The starting design is an antibody Fv that sits across the strands and neighbouring helices of a bacterial GIY-YIG domain-containing protein.

Target sequence: MYFTYILYSLINNQYYIGCTNNLNDRIKRHNSGKVRSTKSYKPWKLVYKEAYNTLSEARKRESQIKSWHKRATIEKLINGLIV

Starting design: VH: EVQLQQSGAELVRPGASVKLSCTASGFTFTSRAMHWVKQRPEQGLEWIGRIYPKYGFIRYAPKFQDKATITADTSSNTAYLQLSSLTSEDTAVYYCTRAGSRNDWALDYWGQGTTLTVSS VL: DIQMTQTTSSLSASLGDRVTISCRASQDVYYNLNWYQQKPDGTVKLLIYYTDFLQSGVPSRFSGSGSGTDYSLTISNLEQEDIATYFCQQDLSDPPTFGGGTKLEIK

The predicted pose of the binder on its target:
Amino acid sequence: MYFTYILYSLINNQYYIGCTNNLNDRIKRHNSGKVRSTKSYKPWKLVYKEAYNTLSEARKRESQIKSWHKRATIEKLINGLIV
Amino acid sequence: EVQLQQSGAELVRPGASVKLSCTASGFTFTSRAMHWVKQRPEQGLEWIGRIYPKYGFIRYAPKFQDKATITADTSSNTAYLQLSSLTSEDTAVYYCTRAGSRNDWALDYWGQGTTLTVSS
Amino acid sequence: DIQMTQTTSSLSASLGDRVTISCRASQDVYYNLNWYQQKPDGTVKLLIYYTDFLQSGVPSRFSGSGSGTDYSLTISNLEQEDIATYFCQQDLSDPPTFGGGTKLEIK
């Protein structure tokens, strides 16, 4: 089981989009400073996830969400207003 | 100082409708989602729904989809909860409450509660 | 819906005690777990958000912990003003859901 997920920084209000096969471990790694791209703005809160059967599917969705480049669109997704 | 002031206690008959209000002060009303929560002694706390006043986005718990109508008036900084076709199951205390940030759904300030009694 | 269970509905303790209130989710909530205090007069306050962050103005004797499906609220050095009912709540997915509450009393 693979997840596409969105984290929200509690200190600077930024979003991080990623994918993983172990969501609990990955959140712990972000919040312990073991991920270079996110360590400066920890702690991070999980605000969205989607499950996929394959890594390829999860990465395709990750890339799609990253391509939006718009905070408002990400917020609509998180709140269930778009797919 | 953040404050959520709720309307007074209501005593209503079965089959009627009621509209409860929650007036906000001490923050920018449109900057936070406003939530409604029902409390009965044997059922505990139940989330009814939320409104994002800036965008007008509304979400309901499925249980309340056909019972509750949540609205907001940004000119008066007031959120409303309308309950229709009242039954004894609607007898409860109703709280309005505010999200702690735009993207954090922790409910950081609560109104004082409004007691609704539905009685023959 | 994610169900939240507080198996202890009532807890009796003495002033100065350290008490722990447990909360279990029906599925992983990924640290999206909050704690609320409801005083006997009905006043509700947020104590802890995102498992272990202390809300502004809340005494440091309150703390939270947990992961996965199992979470706890700890009150060290229990004081008279801590007499209340404590609720956990998940905010990972809609509808947000609450535990049944744990009423704390002084014996």

Binder residues carry H: or L: for the heavy or light chain, each numbered sequentially, and target residues have no prefix. On the light chain, L:Tyr30 nestles among Leu23, Asn24, Ile27, Leu46 and Lys49, while L:Asn32 and L:Asp91 hold Lys45. The heavy chain reaches toward Tyr8, Tyr15 and the stretch from Glu75 to Leu81. Every structure, gain and loss described here is a computational estimate rather than a measurement.

## Mutant 1: Beside Tyr8 and Lys45

Problem: What happens when H:S101R + L:N32H enlarges two polar side chains?

Solution: The predicted effect is strongly negative, and the mutant cannot be placed reliably. H:Ser101 only grazes Tyr8, but L:Asn32 hydrogen-bonds to Lys45 and the Leu46 backbone. A histidine ring may not reproduce that geometry, though neither substitution is tested alone.

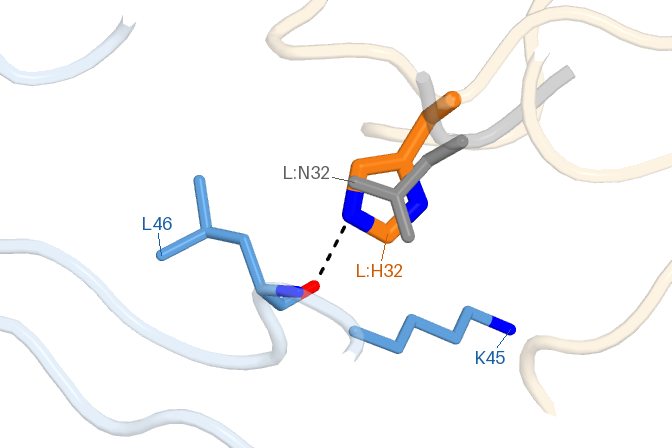
L:N32H beside Lys45 and Leu46, with the old side chain gray, the new one orange and target residues blue. Only one of the repeated predictions is pictured each time, with dashes for its possible hydrogen bonds; some don't hold up in repeat predictions, and the text doesn't count them.

## Mutant 2: Phenylalanines in CDR-L1

Problem: Does the target suit the less polar loop made by L:D28F + L:Y30F?

Solution: This mutant comes out ahead in the prediction and becomes the parent. L:Phe28 rests against Asn24, where aspartate made a hydrogen bond. L:Phe30 keeps all of tyrosine's neighbours, suggesting that this largely nonpolar patch has no need for a hydroxyl. Elsewhere, H:Asn103 eases away from Tyr8. Either substitution could supply the gain.

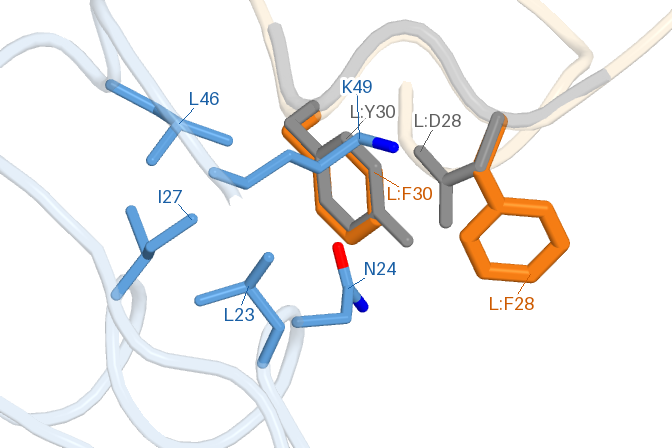
L:D28F + L:Y30F with Leu23, Asn24, Ile27, Leu46 and Lys49.

## Mutant 3: Redistributing rings

Problem: How does H:R102H + L:F30W + L:Y50N fare?

Solution: It falls far behind in the prediction, with no dependable binding mode. H:Arg102 only brushes Tyr8, whereas L:Tyr50 lies against Leu10, Trp44 and Lys45 and bonds to the Trp44 backbone. Asparagine may be too polar there, or tryptophan too bulky for the L:Phe30 site.

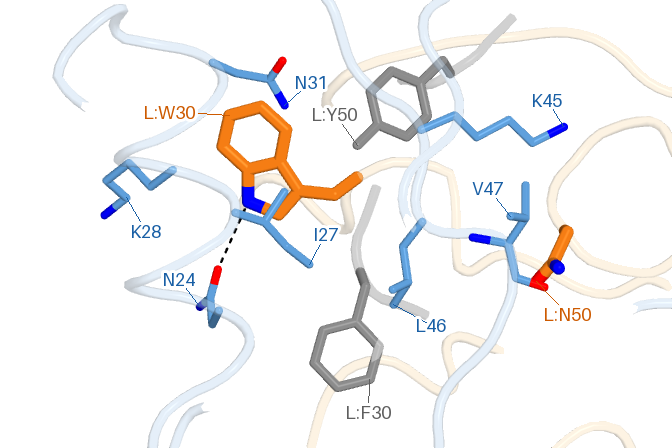
L:F30W + L:Y50N near Asn24, Ile27, Lys45 and Leu46.

## Mutant 4: CDR-H2 and CDR-L1

Problem: What follows from H:F57N + H:R59F + L:Y31G?

Solution: The predicted effect is large and negative, leaving the placement uncertain. In the parent, H:Phe57 meets Asn79 and Leu81, H:Arg59 bonds to the Asn79 backbone, and L:Tyr31 covers Ile27. Removing two contacting rings and a hydrogen-bond donor plausibly weakens both ends of the interface.

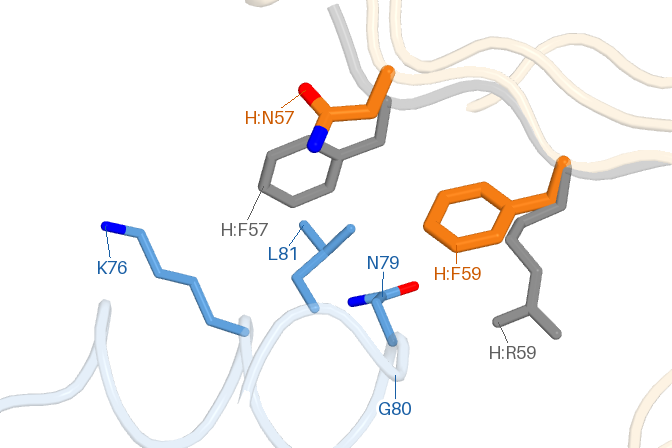
H:F57N + H:R59F laid onto the parent's pose near Lys76, Asn79 and Leu81.

## Mutant 5: A hydroxyl, an acid and an amide

Problem: Where does H:F57Y + L:F28D + L:N32Q land?

Solution: Far behind the parent in the prediction, without a trustworthy pose. The substitutions add a hydroxyl near Leu81, remove the ring against Asn24 and lengthen the amide at L:32. Glutamine's extra carbon could misalign the bonds to Lys45 and Leu46, although its share of the loss is unknown.

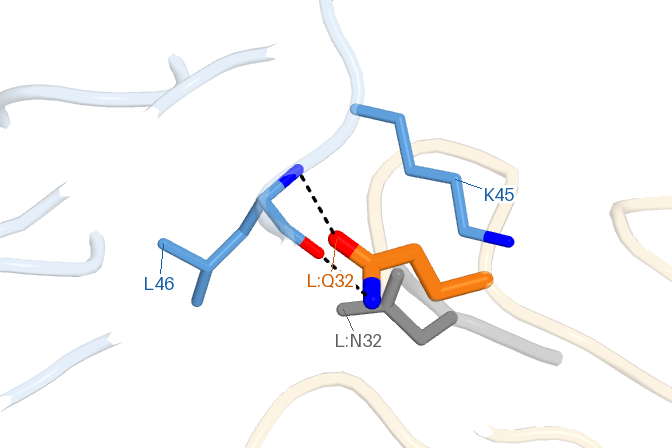
L:N32Q beside Lys45 and Leu46.

## Mutant 6: Exchanging polarity

Problem: What does H:N103I + L:F30E do?

Solution: Its predicted effect is sharply negative, and no convincing complex emerges. H:Asn103 has only glancing contact with Tyr8 and Lys45 in the parent. The likelier cost is replacing L:Phe30 with a charge, which would be poorly solvated among Leu23, Ile27 and Leu46.

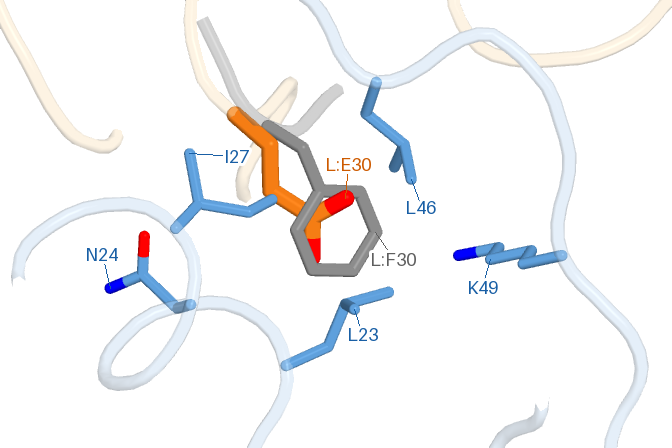
L:F30E among Leu23, Asn24, Ile27, Leu46 and Lys49.

## Mutant 7: Glycine and glutamate

Problem: How does H:S101G + L:Y50E, which puts an acid near Lys45, compare with the parent?

Solution: It comes out far behind in the prediction, with its position unresolved. Glutamate might pair with lysine, but it would be a poor cover for Leu10 and Trp44, which L:Tyr50 also touches. Glycine may additionally loosen CDR-H3 near Tyr8.

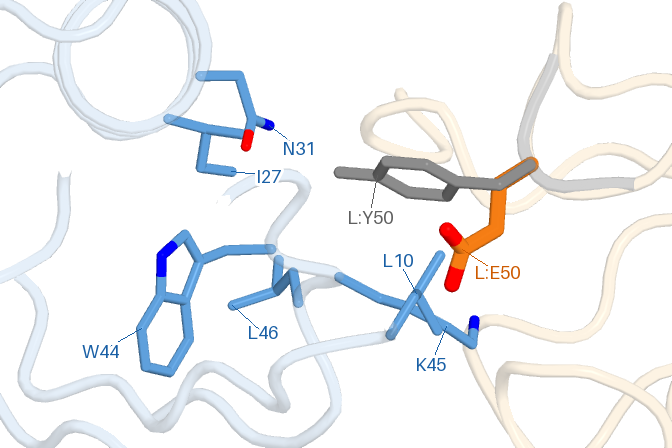
L:Y50E laid onto the parent's pose near Leu10, Trp44 and Lys45.

## Mutant 8: Across the heavy-chain loops

Problem: What is the effect of H:Y55R + H:S101N + H:R102Y?

Solution: The predicted effect is negative. H:Tyr55 hydrogen-bonds to Glu75, but arginine settles against Ala72 instead of pairing with that acid. H:Asn101 and H:Tyr102 still only skim the surface around Tyr8. The lost bond may outweigh two gains elsewhere: H:Asn103 against Tyr8, and a bond from L:Tyr31 to Asn24.

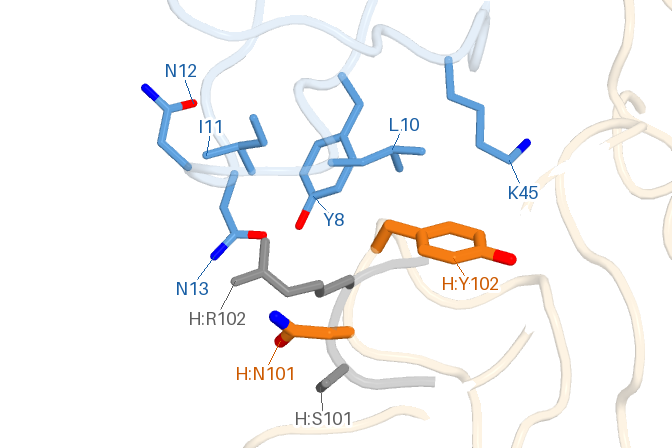
H:S101N + H:R102Y near Tyr8, Leu10 and Asn13.

## Mutant 9: Aliphatic residues in CDR-L2

Problem: What happens when L:Y50V + L:F53L exchanges two rings for smaller nonpolar groups?

Solution: The predicted effect is positive, and both substitutions join the parent. L:Val50 keeps contact with Lys45 but gives up Leu10 and Trp44, while L:Leu53 stays against Pro43. Meanwhile, L:Tyr31 and the framework residue L:Ser67 gain hydrogen bonds to Asn24. A slimmer CDR-L2 may let the light chain sit better against that helix.

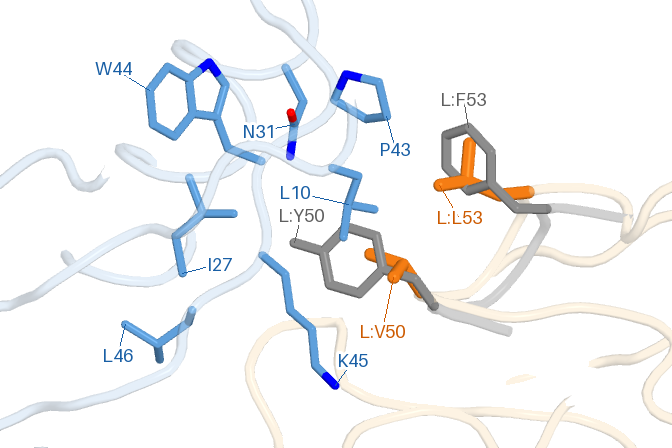
L:Y50V + L:F53L with Leu10, Pro43, Trp44 and Lys45.

## Mutant 10: One shorter, one longer

Problem: How does the updated parent respond to H:R102A + L:N32Q?

Solution: The mutant drops far behind in the prediction, and its pose shifts. In this parent, H:Arg102 lies along Leu10 and bonds to its backbone, whereas alanine merely grazes Tyr48 and Lys49. L:Gln32 touches Leu46 but loses the backbone bond and the Lys45 contact. Contacts with Asn24 suffer too, suggesting that one or both original residues help align the interface.

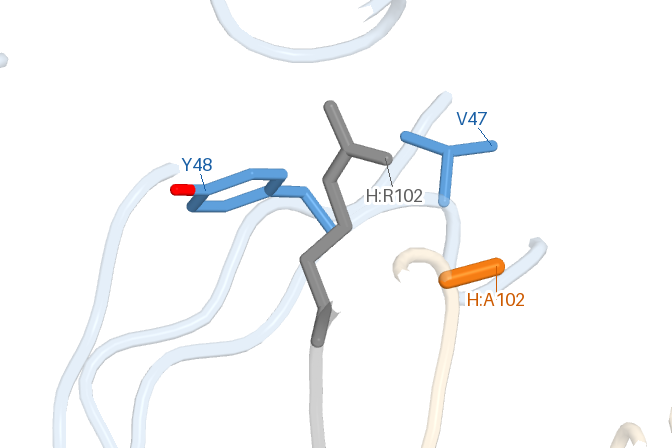
H:R102A near Val47 and Tyr48, with the parent laid onto the mutant's pose.

## Mutant 11: Size and charge in CDR-L1

Problem: What comes of L:F28W + L:F30E?

Solution: The predicted effect is strongly negative. L:Trp28 still meets Asn24, but L:Glu30 retains only Leu46 from phenylalanine's patch. The binder moves, losing hydrogen bonds to Asn24 and the contact between H:Trp105 and Lys45. As in mutant 6, a charge at L:30 is the probable cause.

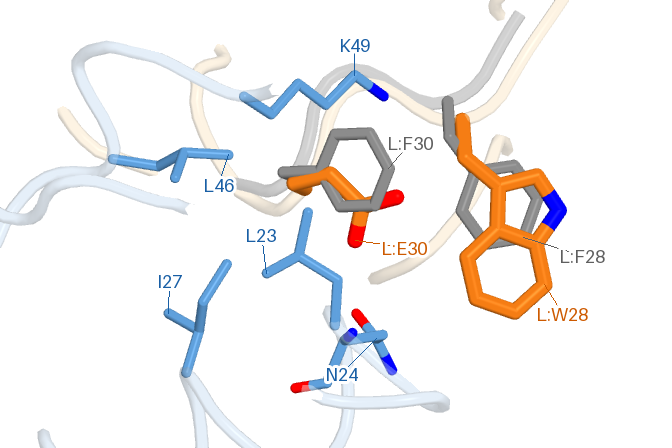
L:F28W + L:F30E with Leu23, Asn24, Ile27, Leu46 and Lys49.

## Mutant 12: Smaller residues in the third loops

Problem: How does trimming side chains with H:W105L + L:L92G turn out?

Solution: The mutant comes out far behind in the prediction and has no reliable pose. H:Trp105 spans Tyr8 and Lys45 in the parent, and L:Leu92 covers Leu46. Smaller residues probably leave gaps over these target strands.

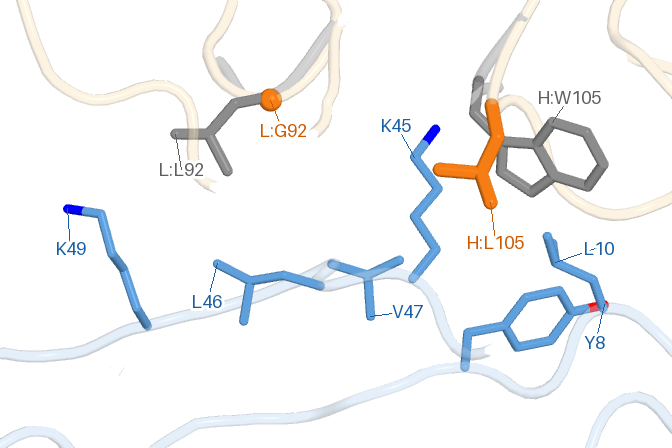
H:W105L + L:L92G laid onto the parent's pose near Tyr8, Lys45 and Leu46.

## Mutant 13: Near Asn79 and Leu46

Problem: What does H:R50N + L:N32Y change?

Solution: The predicted effect is heavily negative, with no clear docking arrangement. H:Arg50 scarcely reaches Asn79, so suspicion falls on L:32. Tyrosine there is probably too long to make asparagine's bond to the Leu46 backbone.

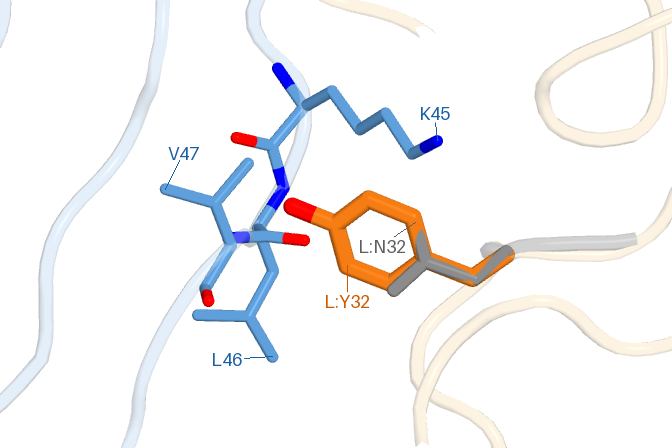
L:N32Y laid onto the parent's pose beside Lys45, Leu46 and Val47.

## Mutant 14: Histidine and leucine

Problem: Where does H:R59H + L:F30L leave the design?

Solution: It ends up far behind in the prediction, its orientation uncertain. Histidine may fall short of the Asn79 backbone, to which H:Arg59 bonds. Leucine stays nonpolar but may not span Leu23 to Lys49 as L:Phe30 does. The two costs cannot be separated.

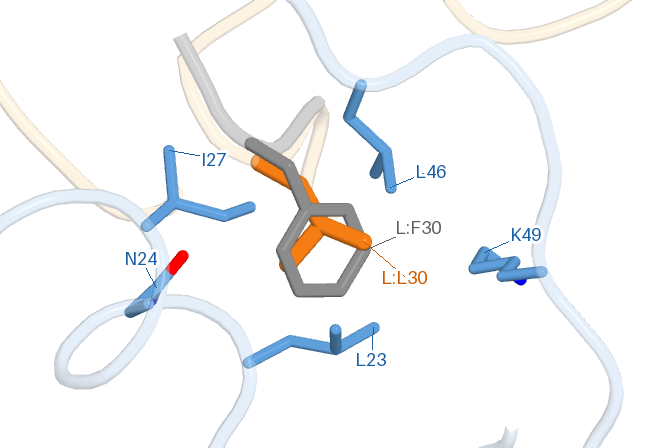
L:F30L among Leu23, Asn24, Ile27, Leu46 and Lys49.

## Mutant 15: Polar residues in the heavy chain

Problem: What results from H:Y55N + H:W105E?

Solution: The predicted effect is again large and negative, and the complex is poorly defined. H:Tyr55 only brushes Glu75 in this parent. Losing the broad face of H:Trp105 against Tyr8 and Lys45 seems more important, even with an acid on offer to the lysine.

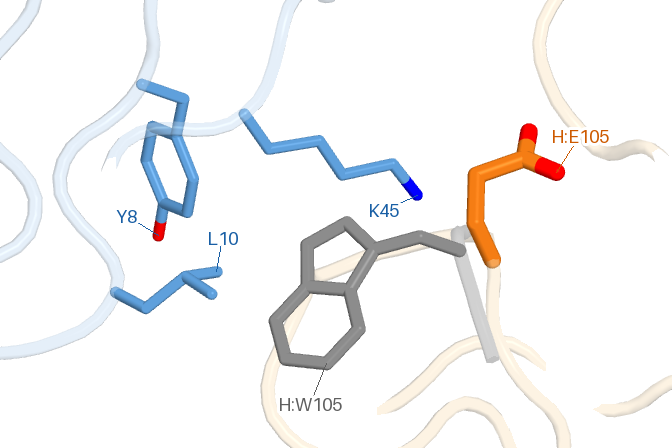
H:W105E laid onto the parent's pose near Tyr8, Leu10 and Lys45.

## Mutant 16: Charge in CDR-H3

Problem: What happens when H:S101R + H:D104R + H:A106V makes the loop more basic?

Solution: The mutant comes out ahead in the prediction, and all three substitutions carry forward. Where H:Asp104 hardly reaches Asn79, H:Arg104 hydrogen-bonds to Tyr15 and forms a salt bridge with Glu75. Its length and positive charge probably explain the gain. H:Arg101 and H:Val106 make no lasting target contact, though they could shape the loop.

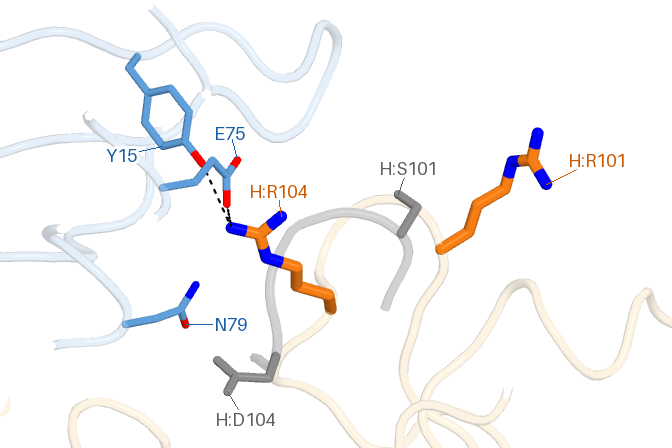
H:S101R + H:D104R with Tyr15, Glu75 and Asn79.

## Mutant 17: Tyrosines and an aspartate

Problem: How does H:R32Y + H:F57Y + H:R104D compare?

Solution: Its predicted effect is negative. H:32 stays clear of the target, and H:Tyr57 gains contact with Leu81. H:Asp104 touches Tyr8 and bonds through its backbone to Lys45, but gives up Tyr15 and Glu75. Although H:Asn103 picks up Tyr15, H:Trp105 loses Lys45 and Val47. This supports a role for H:Arg104 without isolating it.

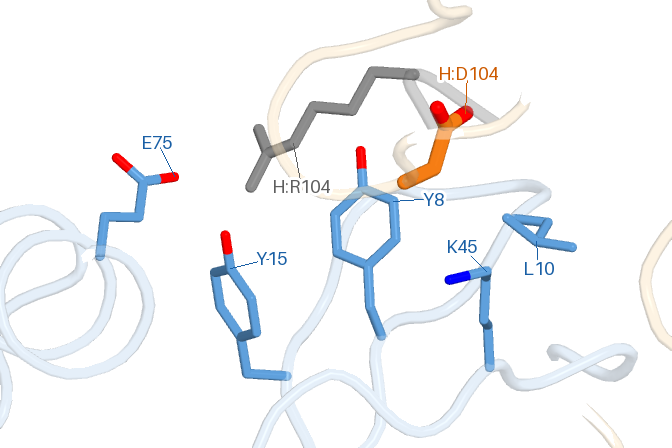
H:R104D with Tyr8, Tyr15, Lys45 and Glu75.

## Mutant 18: Moving light-chain bulk

Problem: What does L:Y31M + L:N32W + L:L92F bring?

Solution: It comes out far behind in the prediction, in a shifted pose. L:Trp32 reaches Leu10, Pro43, Trp44 and Lys45, bonding to the backbone of Trp44 instead of Leu46, and L:Phe92 adds Lys45. However, L:Met31 loses tyrosine's hold on Asn24 and Ile27, and L:Phe30 leaves Leu23 and Asn24. The new contacts apparently cannot repay the disruption along that helix.

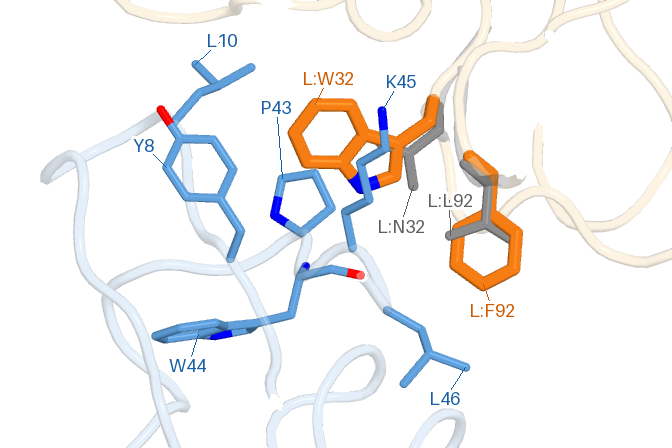
L:N32W + L:L92F near Trp44, Lys45 and Leu46, with the parent laid onto the mutant's pose.

## What the predictions favor

The best design is mutant 16, which carries L:D28F + L:Y30F + L:Y50V + L:F53L + H:S101R + H:D104R + H:A106V. It comes out far ahead of the start in the prediction, with moderate confidence in its modelled interface.

Final design: VH: EVQLQQSGAELVRPGASVKLSCTASGFTFTSRAMHWVKQRPEQGLEWIGRIYPKYGFIRYAPKFQDKATITADTSSNTAYLQLSSLTSEDTAVYYCTRAGRRNRWVLDYWGQGTTLTVSS VL: DIQMTQTTSSLSASLGDRVTISCRASQFVFYNLNWYQQKPDGTVKLLIYVTDLLQSGVPSRFSGSGSGTDYSLTISNLEQEDIATYFCQQDLSDPPTFGGGTKLEIK

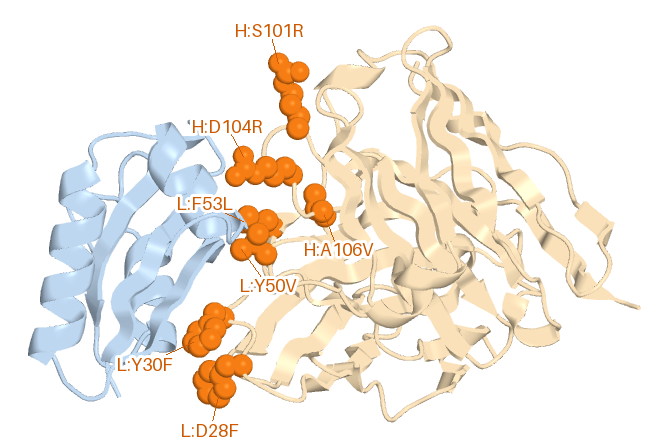
The whole final complex, with the target pale blue, the binder pale orange and side chains that differ from the start as orange spheres.

Because substitutions always come in groups, preferences at single positions are inferences. On the light chain, the predictions favor phenylalanine at L:30 for the patch around Leu23, Ile27 and Leu46, flanked by L:Phe28 and a hydrogen-bonding L:Tyr31 at Asn24. They favor a compact asparagine at L:32 for Lys45 and the Leu46 backbone, alongside the L:Asp91 salt bridge and nonpolar L:Leu92. Modest aliphatic residues suit L:50 and L:53.

On the heavy chain, they favor tryptophan at H:105 across Tyr8, Lys45 and Val47, with long, basic side chains at H:104 for Tyr15 and Glu75 and at H:102 for the loop at Leu10 and Ile11.

The changes to avoid are those found in mutants predicted to fall far behind: enlarging L:32, charging or substantially resizing L:30, putting asparagine or glutamate at L:50, and removing the rings at L:31 or H:105.